The target is shikimate kinase from Actinomycetes.

Target sequence: MAKNKPVVVVGLMGSGKSTAGRLISEALGVPLTDSDPYLMERHGGTAAEIAAREGARALHRYEAEHVLHELAGEPKVIAAAASTVEDPRVREALRDALVVWVDADDEVLARRMRSGDHRPGFSPAAMRARRERYFREVADLRCDVGVLTPEQVRDAVLREMGLPAADPS

Starting minibinder: PTEEQEEEVERLVRAFMQIVRRIREEHGAGNISLAEQFKLALAEGVFPHLTPEQLEQAVEMGRTIESLNEMLDLAMFLAEQ

Predicted starting complex, target first:
Amino acid sequence: MAKNKPVVVVGLMGSGKSTAGRLISEALGVPLTDSDPYLMERHGGTAAEIAAREGARALHRYEAEHVLHELAGEPKVIAAAASTVEDPRVREALRDALVVWVDADDEVLARRMRSGDHRPGFSPAAMRARRERYFREVADLRCDVGVLTPEQVRDAVLREMGLPAADPS
Amino acid sequence: PTEEQEEEVERLVRAFMQIVRRIREEHGAGNISLAEQFKLALAEGVFPHLTPEQLEQAVEMGRTIESLNEMLDLAMFLAEQ
């Protein structure tokens, strides 16, 4: 049983952090939480509804609140919204967690951004670079999901915690 | 960035997400993928500063959206361009 240490899964869009979070939660026997139920219960809406109603800054604040709230409670797996690492309070609180960065291979995405013989309009790397710096700062473990399966991510987390690999199902 | 630039980004993103909310209501959220919601919302022209090439790239980036939070983050990025 994992003792006294929450696991926080971070990563950009399309990284598969929800799938990894579920497998880790199942292997550790602890709850998985993400921001959607928290937003609905505490702020009365989905992310889209809140963003439409109150704007992106309000939504990002509520997403940071979710992570801070869950870190203050019983140990669990937290699938953190990508924006939350930009909040210095979240980065400080993450020092008490095992932070798992699920890093997607974006070669396919980068290839799609090149429109034949057209010049690229903008770079996905610029979007990644801002948050990637923060992911790198907070992460205890980086998992490259371009080469790792979600089950291999789970097993890497268990190994980092000094726990036996999960039984094959 | 100036307060005016931040307010403009916030206004554009809010308008975009209001369109997304309407699309979800019209189709039923479970009946339309997040990627298709994003593509339809882009087609409404909320980001007039983007070139046709940038809009095409935005549609491709939107194919990886797995949550409304990720959709918002991409919308923020587009608004800032």

All structures here are computed, and every effect on binding is a prediction drawn from them, not a measurement.

Owing to isoleucine in place of Gln57 in binder helix 3 and lysine in place of Glu70 in helix 4, the complex is predicted to weaken. One substitution removes an amide and the other reverses a charge, but neither this design nor the start is placed reliably on the target, so contacts offer no explanation. The start remains the running best.

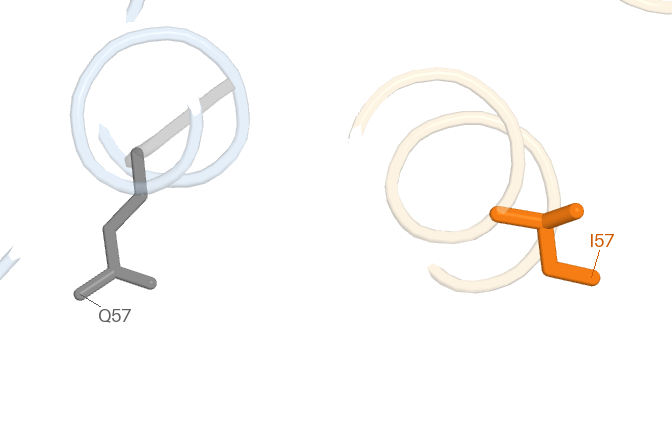
Isoleucine in place of Gln57 is overlaid with the old side chain gray and the new orange; target residues, blue in close-ups, are too distant to appear. Only one of the repeated predictions is pictured each time, with dashes for its possible hydrogen bonds; only those that persist from model to model count as bonds in the text.

Against the running best, the design with valine in place of both Glu10 (helix 1) and Glu70 loses on predicted affinity. Two carboxylates give way to small hydrophobic groups, and the binding geometry stays uncertain.

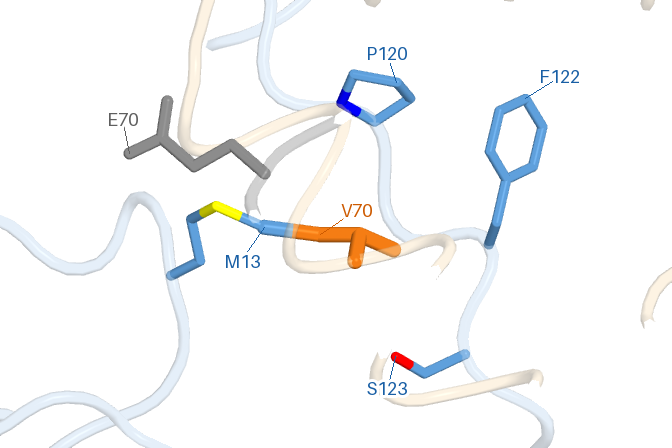
Valine in place of Glu70 is overlaid near target Met13 and Phe122.

When leucine in place of Thr64 is modeled in helix 3, the complex is destabilized. The larger, nonpolar side chain does not by itself settle the binder on the target.

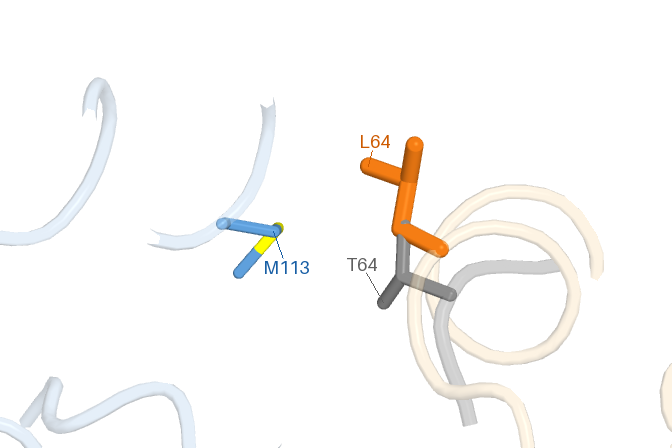
Leucine in place of Thr64 is overlaid near target Met113.

Owing to glutamate in place of Arg14, the computed complex weakens. This reverses a charge on helix 1, but no dependable contacts account for the loss.

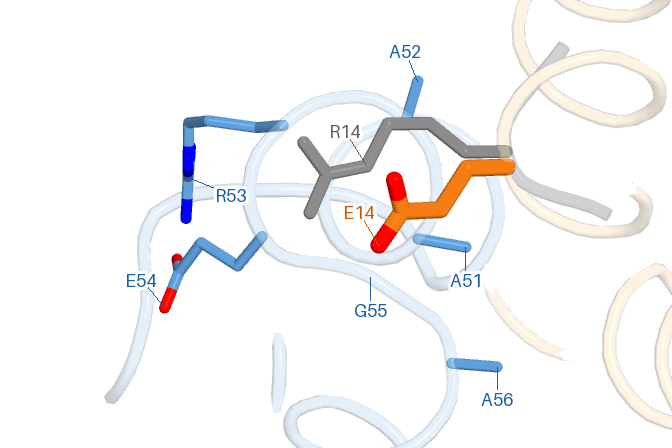
Glutamate in place of Arg14 appears with target Ala51 through Ala56.

Against the running best, glutamine in place of Glu10 with phenylalanine in place of Met61 loses on expected affinity. Helix 1 sheds a charge and helix 3 gains a rigid ring, with their partners unresolved.

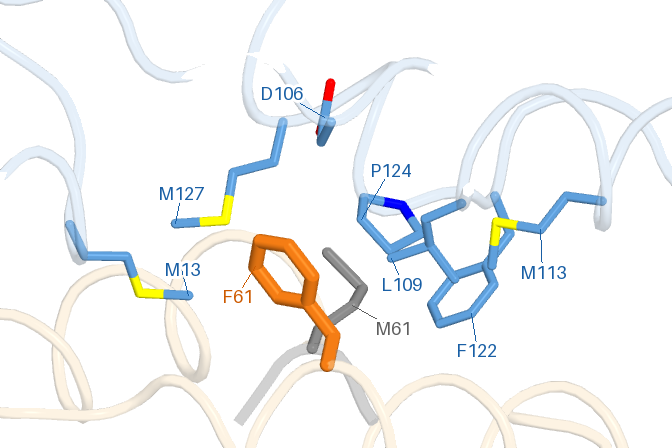
Phenylalanine in place of Met61 appears with target Met13, Met113 and Pro124.

When glutamate is modeled in place of both Gln57 and Met71 (helix 4), the complex is destabilized. Charging a hydrophobic position can disturb helix packing, though the structure is too uncertain to show a cause.

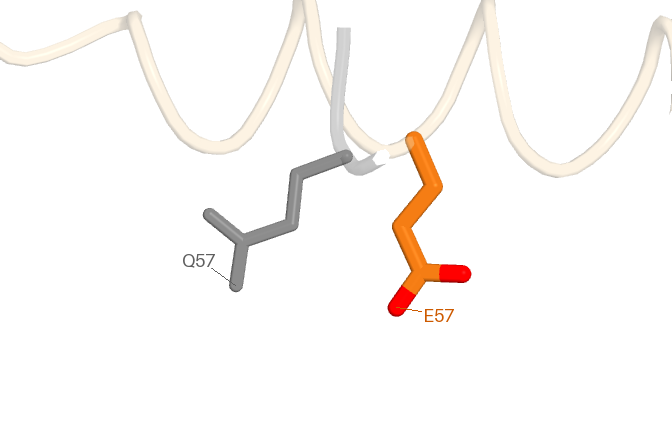
Glutamate in place of Gln57 is overlaid with no target residue nearby.

Owing to isoleucine in place of Leu74 in helix 4, predicted binding weakens. Isoleucine branches nearer the backbone and suits helices less well, a possible reason that the unsettled interface cannot confirm.

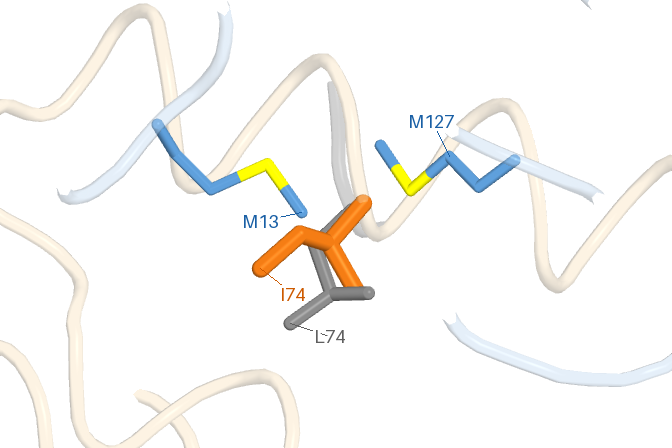
Isoleucine in place of Leu74 appears with target Met13 and Met127.

Against the running best, phenylalanine in place of Gln57 loses on computed affinity. Three different replacements here have now featured in poorer designs, but only this one stands alone, and none yields trustworthy contacts.

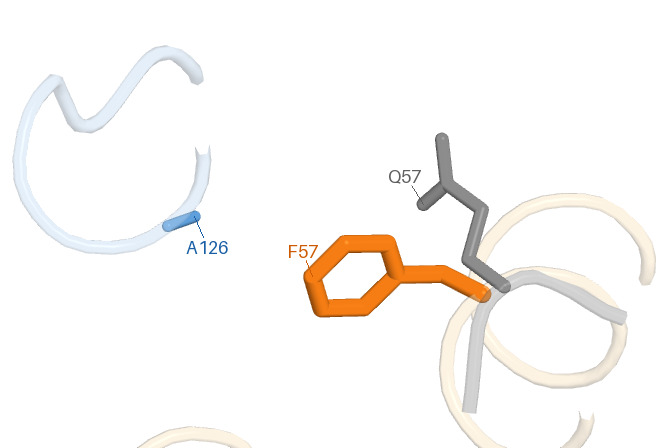
Phenylalanine in place of Gln57 is overlaid near target Ala126.

When lysine in place of Asn69 is modeled in helix 4, the complex is destabilized. A short amide becomes a long cation, whose position on the target remains in doubt.

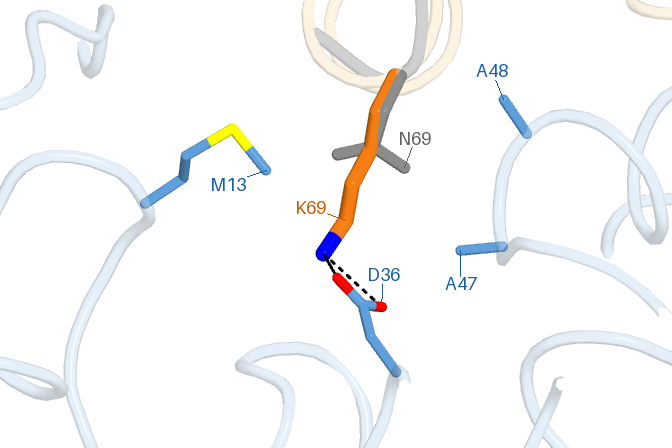
Lysine in place of Asn69 is overlaid near target Asp36, Ala47 and Ala48.

Owing to asparagine in place of Arg14 and alanine in place of Gln18, the complex is expected to weaken. Both shorten polar side chains on helix 1, and no clear binding mode emerges. The start is still the running best.

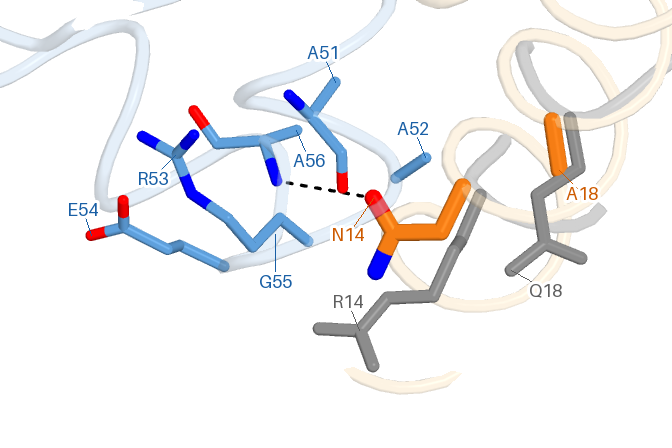
Asparagine in place of Arg14 and alanine in place of Gln18 appear with target Ala51 through Ala56.

Against the running best, the design with valine in place of Leu72 and tryptophan in place of Phe77 wins on predicted affinity by a wide margin. The binder now has a well-defined placement, with both helix 4 positions facing nonpolar surfaces. Val72 nestles against target Ala51, Ala56 and Leu59, while Trp77 lies against target Phe122 and Met127. The shorter valine may let the helix approach more closely, and an aromatic ring is a natural partner for phenylalanine and methionine. This comparison cannot divide the credit, and both substitutions carry forward.

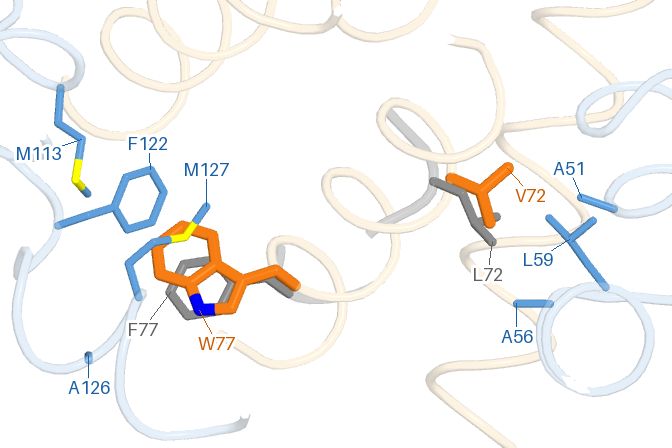
Valine in place of Leu72 and tryptophan in place of Phe77 appear with target Ala51, Ala56, Leu59, Phe122 and Met127.

When valine in place of Arg21 is modeled in helix 1, the complex is stabilized. The arginine only grazes target Ala52, whereas valine rests against target Ala48 and Glu49. A compact hydrophobic group probably fits this helical surface better than a long, flexible cation that forms no salt bridge there. Val21 is kept.

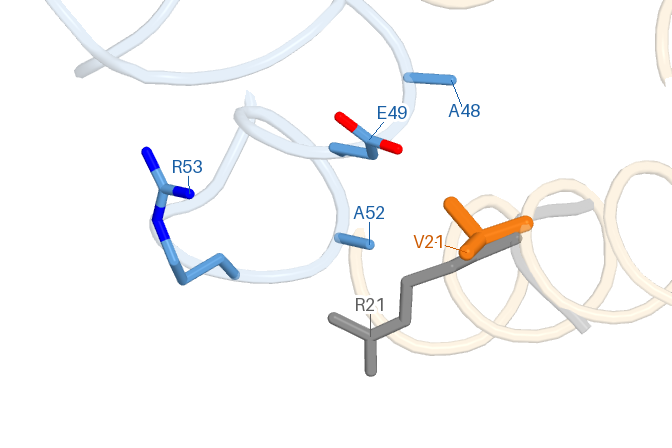
Valine in place of Arg21 appears with target Ala48, Glu49 and Ala52.

Owing to leucine in place of Thr64 and serine in place of Asn69, the predicted complex strengthens. Thr64 touches only Arg112 of the target. Leu64 keeps that contact, reaches target Met13, Gly14, Leu109, Met113 and Pro124, and forms a main-chain hydrogen bond with the backbone of that glycine. Asn69 merely brushes several target residues, including Glu63, to which Ser69 now makes a hydrogen bond. Binder Met61 also shifts from target Met127 to Met13 and Ser123.

Leucine seems to fill a largely hydrophobic pocket while serine supplies a well-placed hydroxyl. The same leucine alone worsens the starting design, so either its value depends on the surrounding interface or serine provides the gain. Both join the running best.

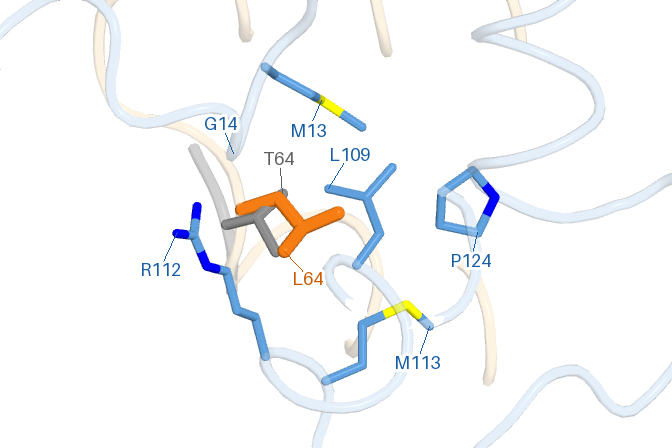
Leucine in place of Thr64 appears with target Met13, Gly14, Leu109, Arg112, Met113 and Pro124.

Against the running best, tyrosine in place of Gln18 with isoleucine in place of Trp77 loses heavily on predicted affinity. Gln18 had touched target Ala52 and hydrogen-bonded to its backbone, and Trp77 had covered target Phe122 and Met127; now the binder cannot be located with confidence. Tyrosine may be too bulky to reproduce the bond, or isoleucine a poor stand-in for a flat ring. Neither is retained.

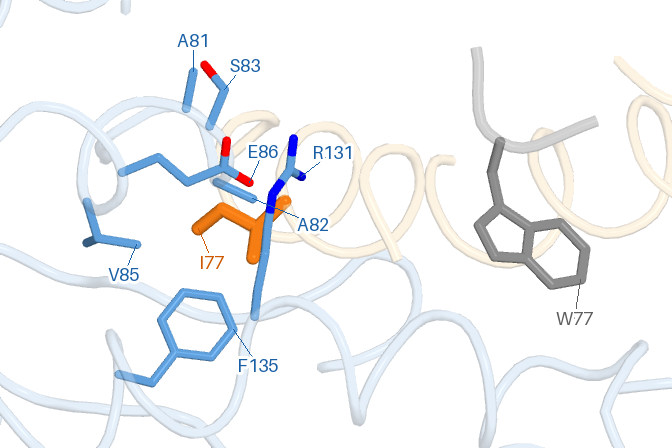
Isoleucine in place of Trp77 is overlaid on the earlier pose near target Ala82, Ser83 and Arg131.

When leucine in place of Val21 and methionine in place of Glu53 (helix 3) are modeled, the stability of the complex is essentially unaffected. Leu21 adds target Ala52 to the contacts valine makes. Met53 still lies along target Arg119 but cannot keep the salt bridge, and binder Gln18 loses its hydrogen bond to the target backbone. Added packing may offset the lost polar interactions, or each change may matter little. The running best stands.

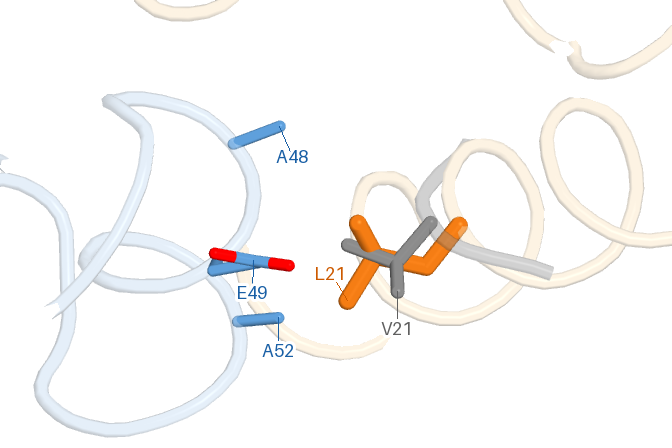
Leucine in place of Val21 appears with target Ala48, Glu49 and Ala52.

With proline in place of Arg63 in helix 3, the complex is predicted to hold about as before. Arg63 lies against target Arg114, bringing two positive charges together, whereas proline only skims target Arg112 and Arg114. Elsewhere, binder Glu6 gains a salt bridge to target Arg57 and binder Trp77 reaches target Ser123, while binder Met61 leaves target Met13. Relief of repulsion is perhaps balanced by lost packing and the cost of proline in a helix. Arg63 stays.

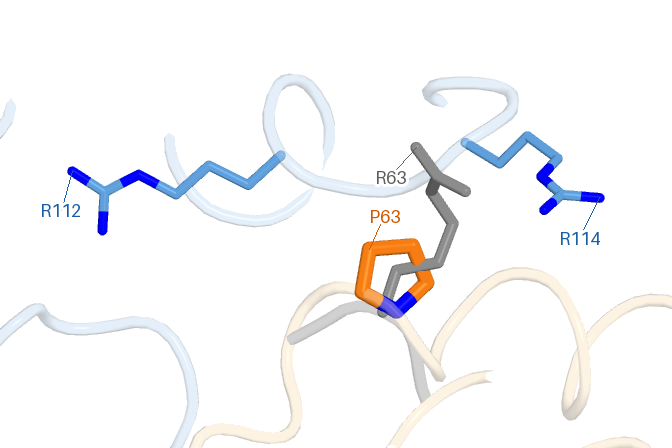
Proline in place of Arg63 appears with target Arg112 and Arg114.

Against the running best, tyrosine in place of Glu70 loses greatly on computed affinity. Glu70 sits against target Met13 and pairs with target Lys17; with tyrosine, the binder no longer has a reliable placement. A large neutral ring cannot form that salt bridge and may crowd the site, so the loss plausibly reflects both charge and size. Glu70 stays.

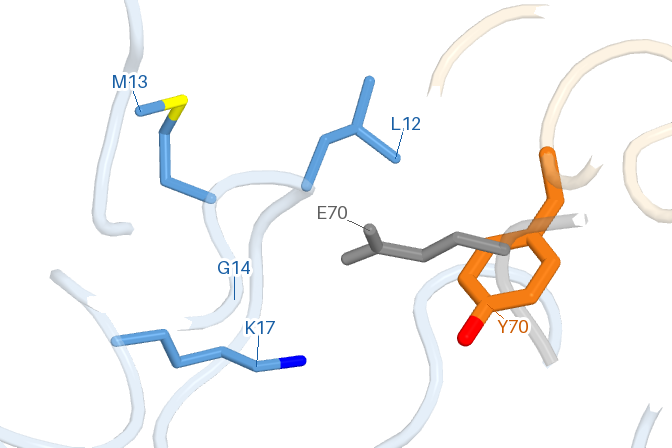
Tyrosine in place of Glu70 appears with target Met13 and Lys17.

When phenylalanine in place of Trp77 is modeled, the complex is about equally stable. The smaller ring keeps target Phe122 and Met127 and adds target Ala126, while binder Met61 regains target Met127. Either aromatic residue appears to serve. This points to Val72 as the likelier source of the earlier large gain, although the binder has since changed elsewhere. Trp77 is retained.

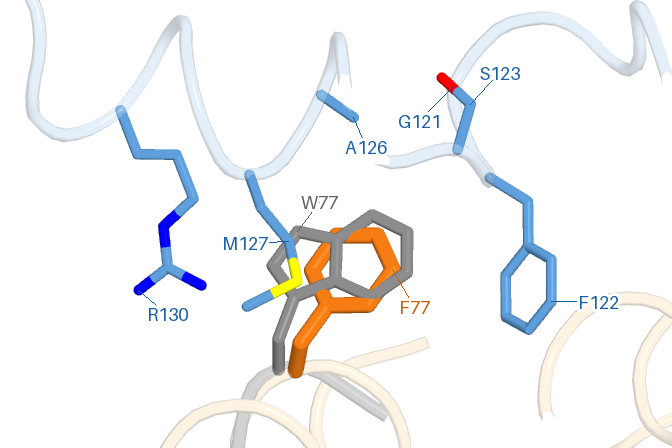
Phenylalanine in place of Trp77 appears with target Phe122, Ala126 and Met127.

The best design overall carries Val21, Leu64, Ser69, Val72 and Trp77, and is predicted to bind far better than the start, through a confidently modeled interface.

Final sequence: PTEEQEEEVERLVRAFMQIVVRIREEHGAGNISLAEQFKLALAEGVFPHLTPEQLEQAVEMGRLIESLSEMVDLAMWLAEQ

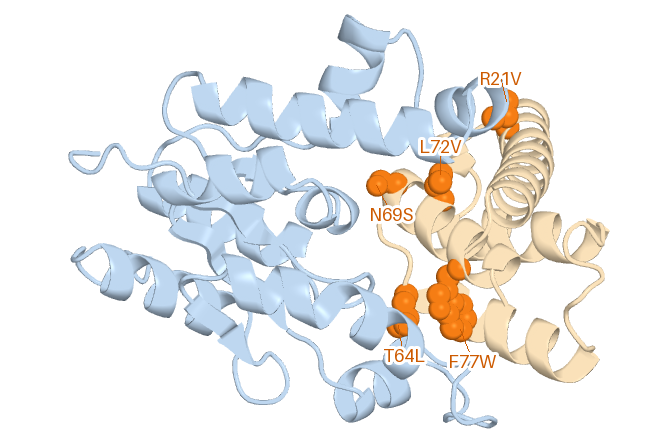
The whole final complex shows the target pale blue and the binder pale orange, with side chains that differ from the start as orange spheres.

The predictions favor a binder that lays helix 4 across this target, flanked by helices 1 and 3. The preferred nonpolar groups are a compact valine at binder position 72 against target Ala51, Ala56 and Leu59, an aromatic ring at 77 against target Phe122 and Met127, and an aliphatic residue at 21 beside target Ala48. With these present, leucine at 64, in the pocket around target Met13 and Met113, is favored together with serine at 69, facing target Glu63.

Polar partners complete the modeled interface. Binder Glu70, paired with target Lys17, has the clearest support. Binder Glu10, Asp73 and Glu80 meet target Arg57, Arg131 and Arg130 respectively, and binder Gln18 bonds to the backbone of target Ala52, although no design isolates these contributions. Binder positions 53 and 63 appear more tolerant. The predictions argue against a bulky neutral residue at 70, and against giving up the amide at 18 together with the ring at 77.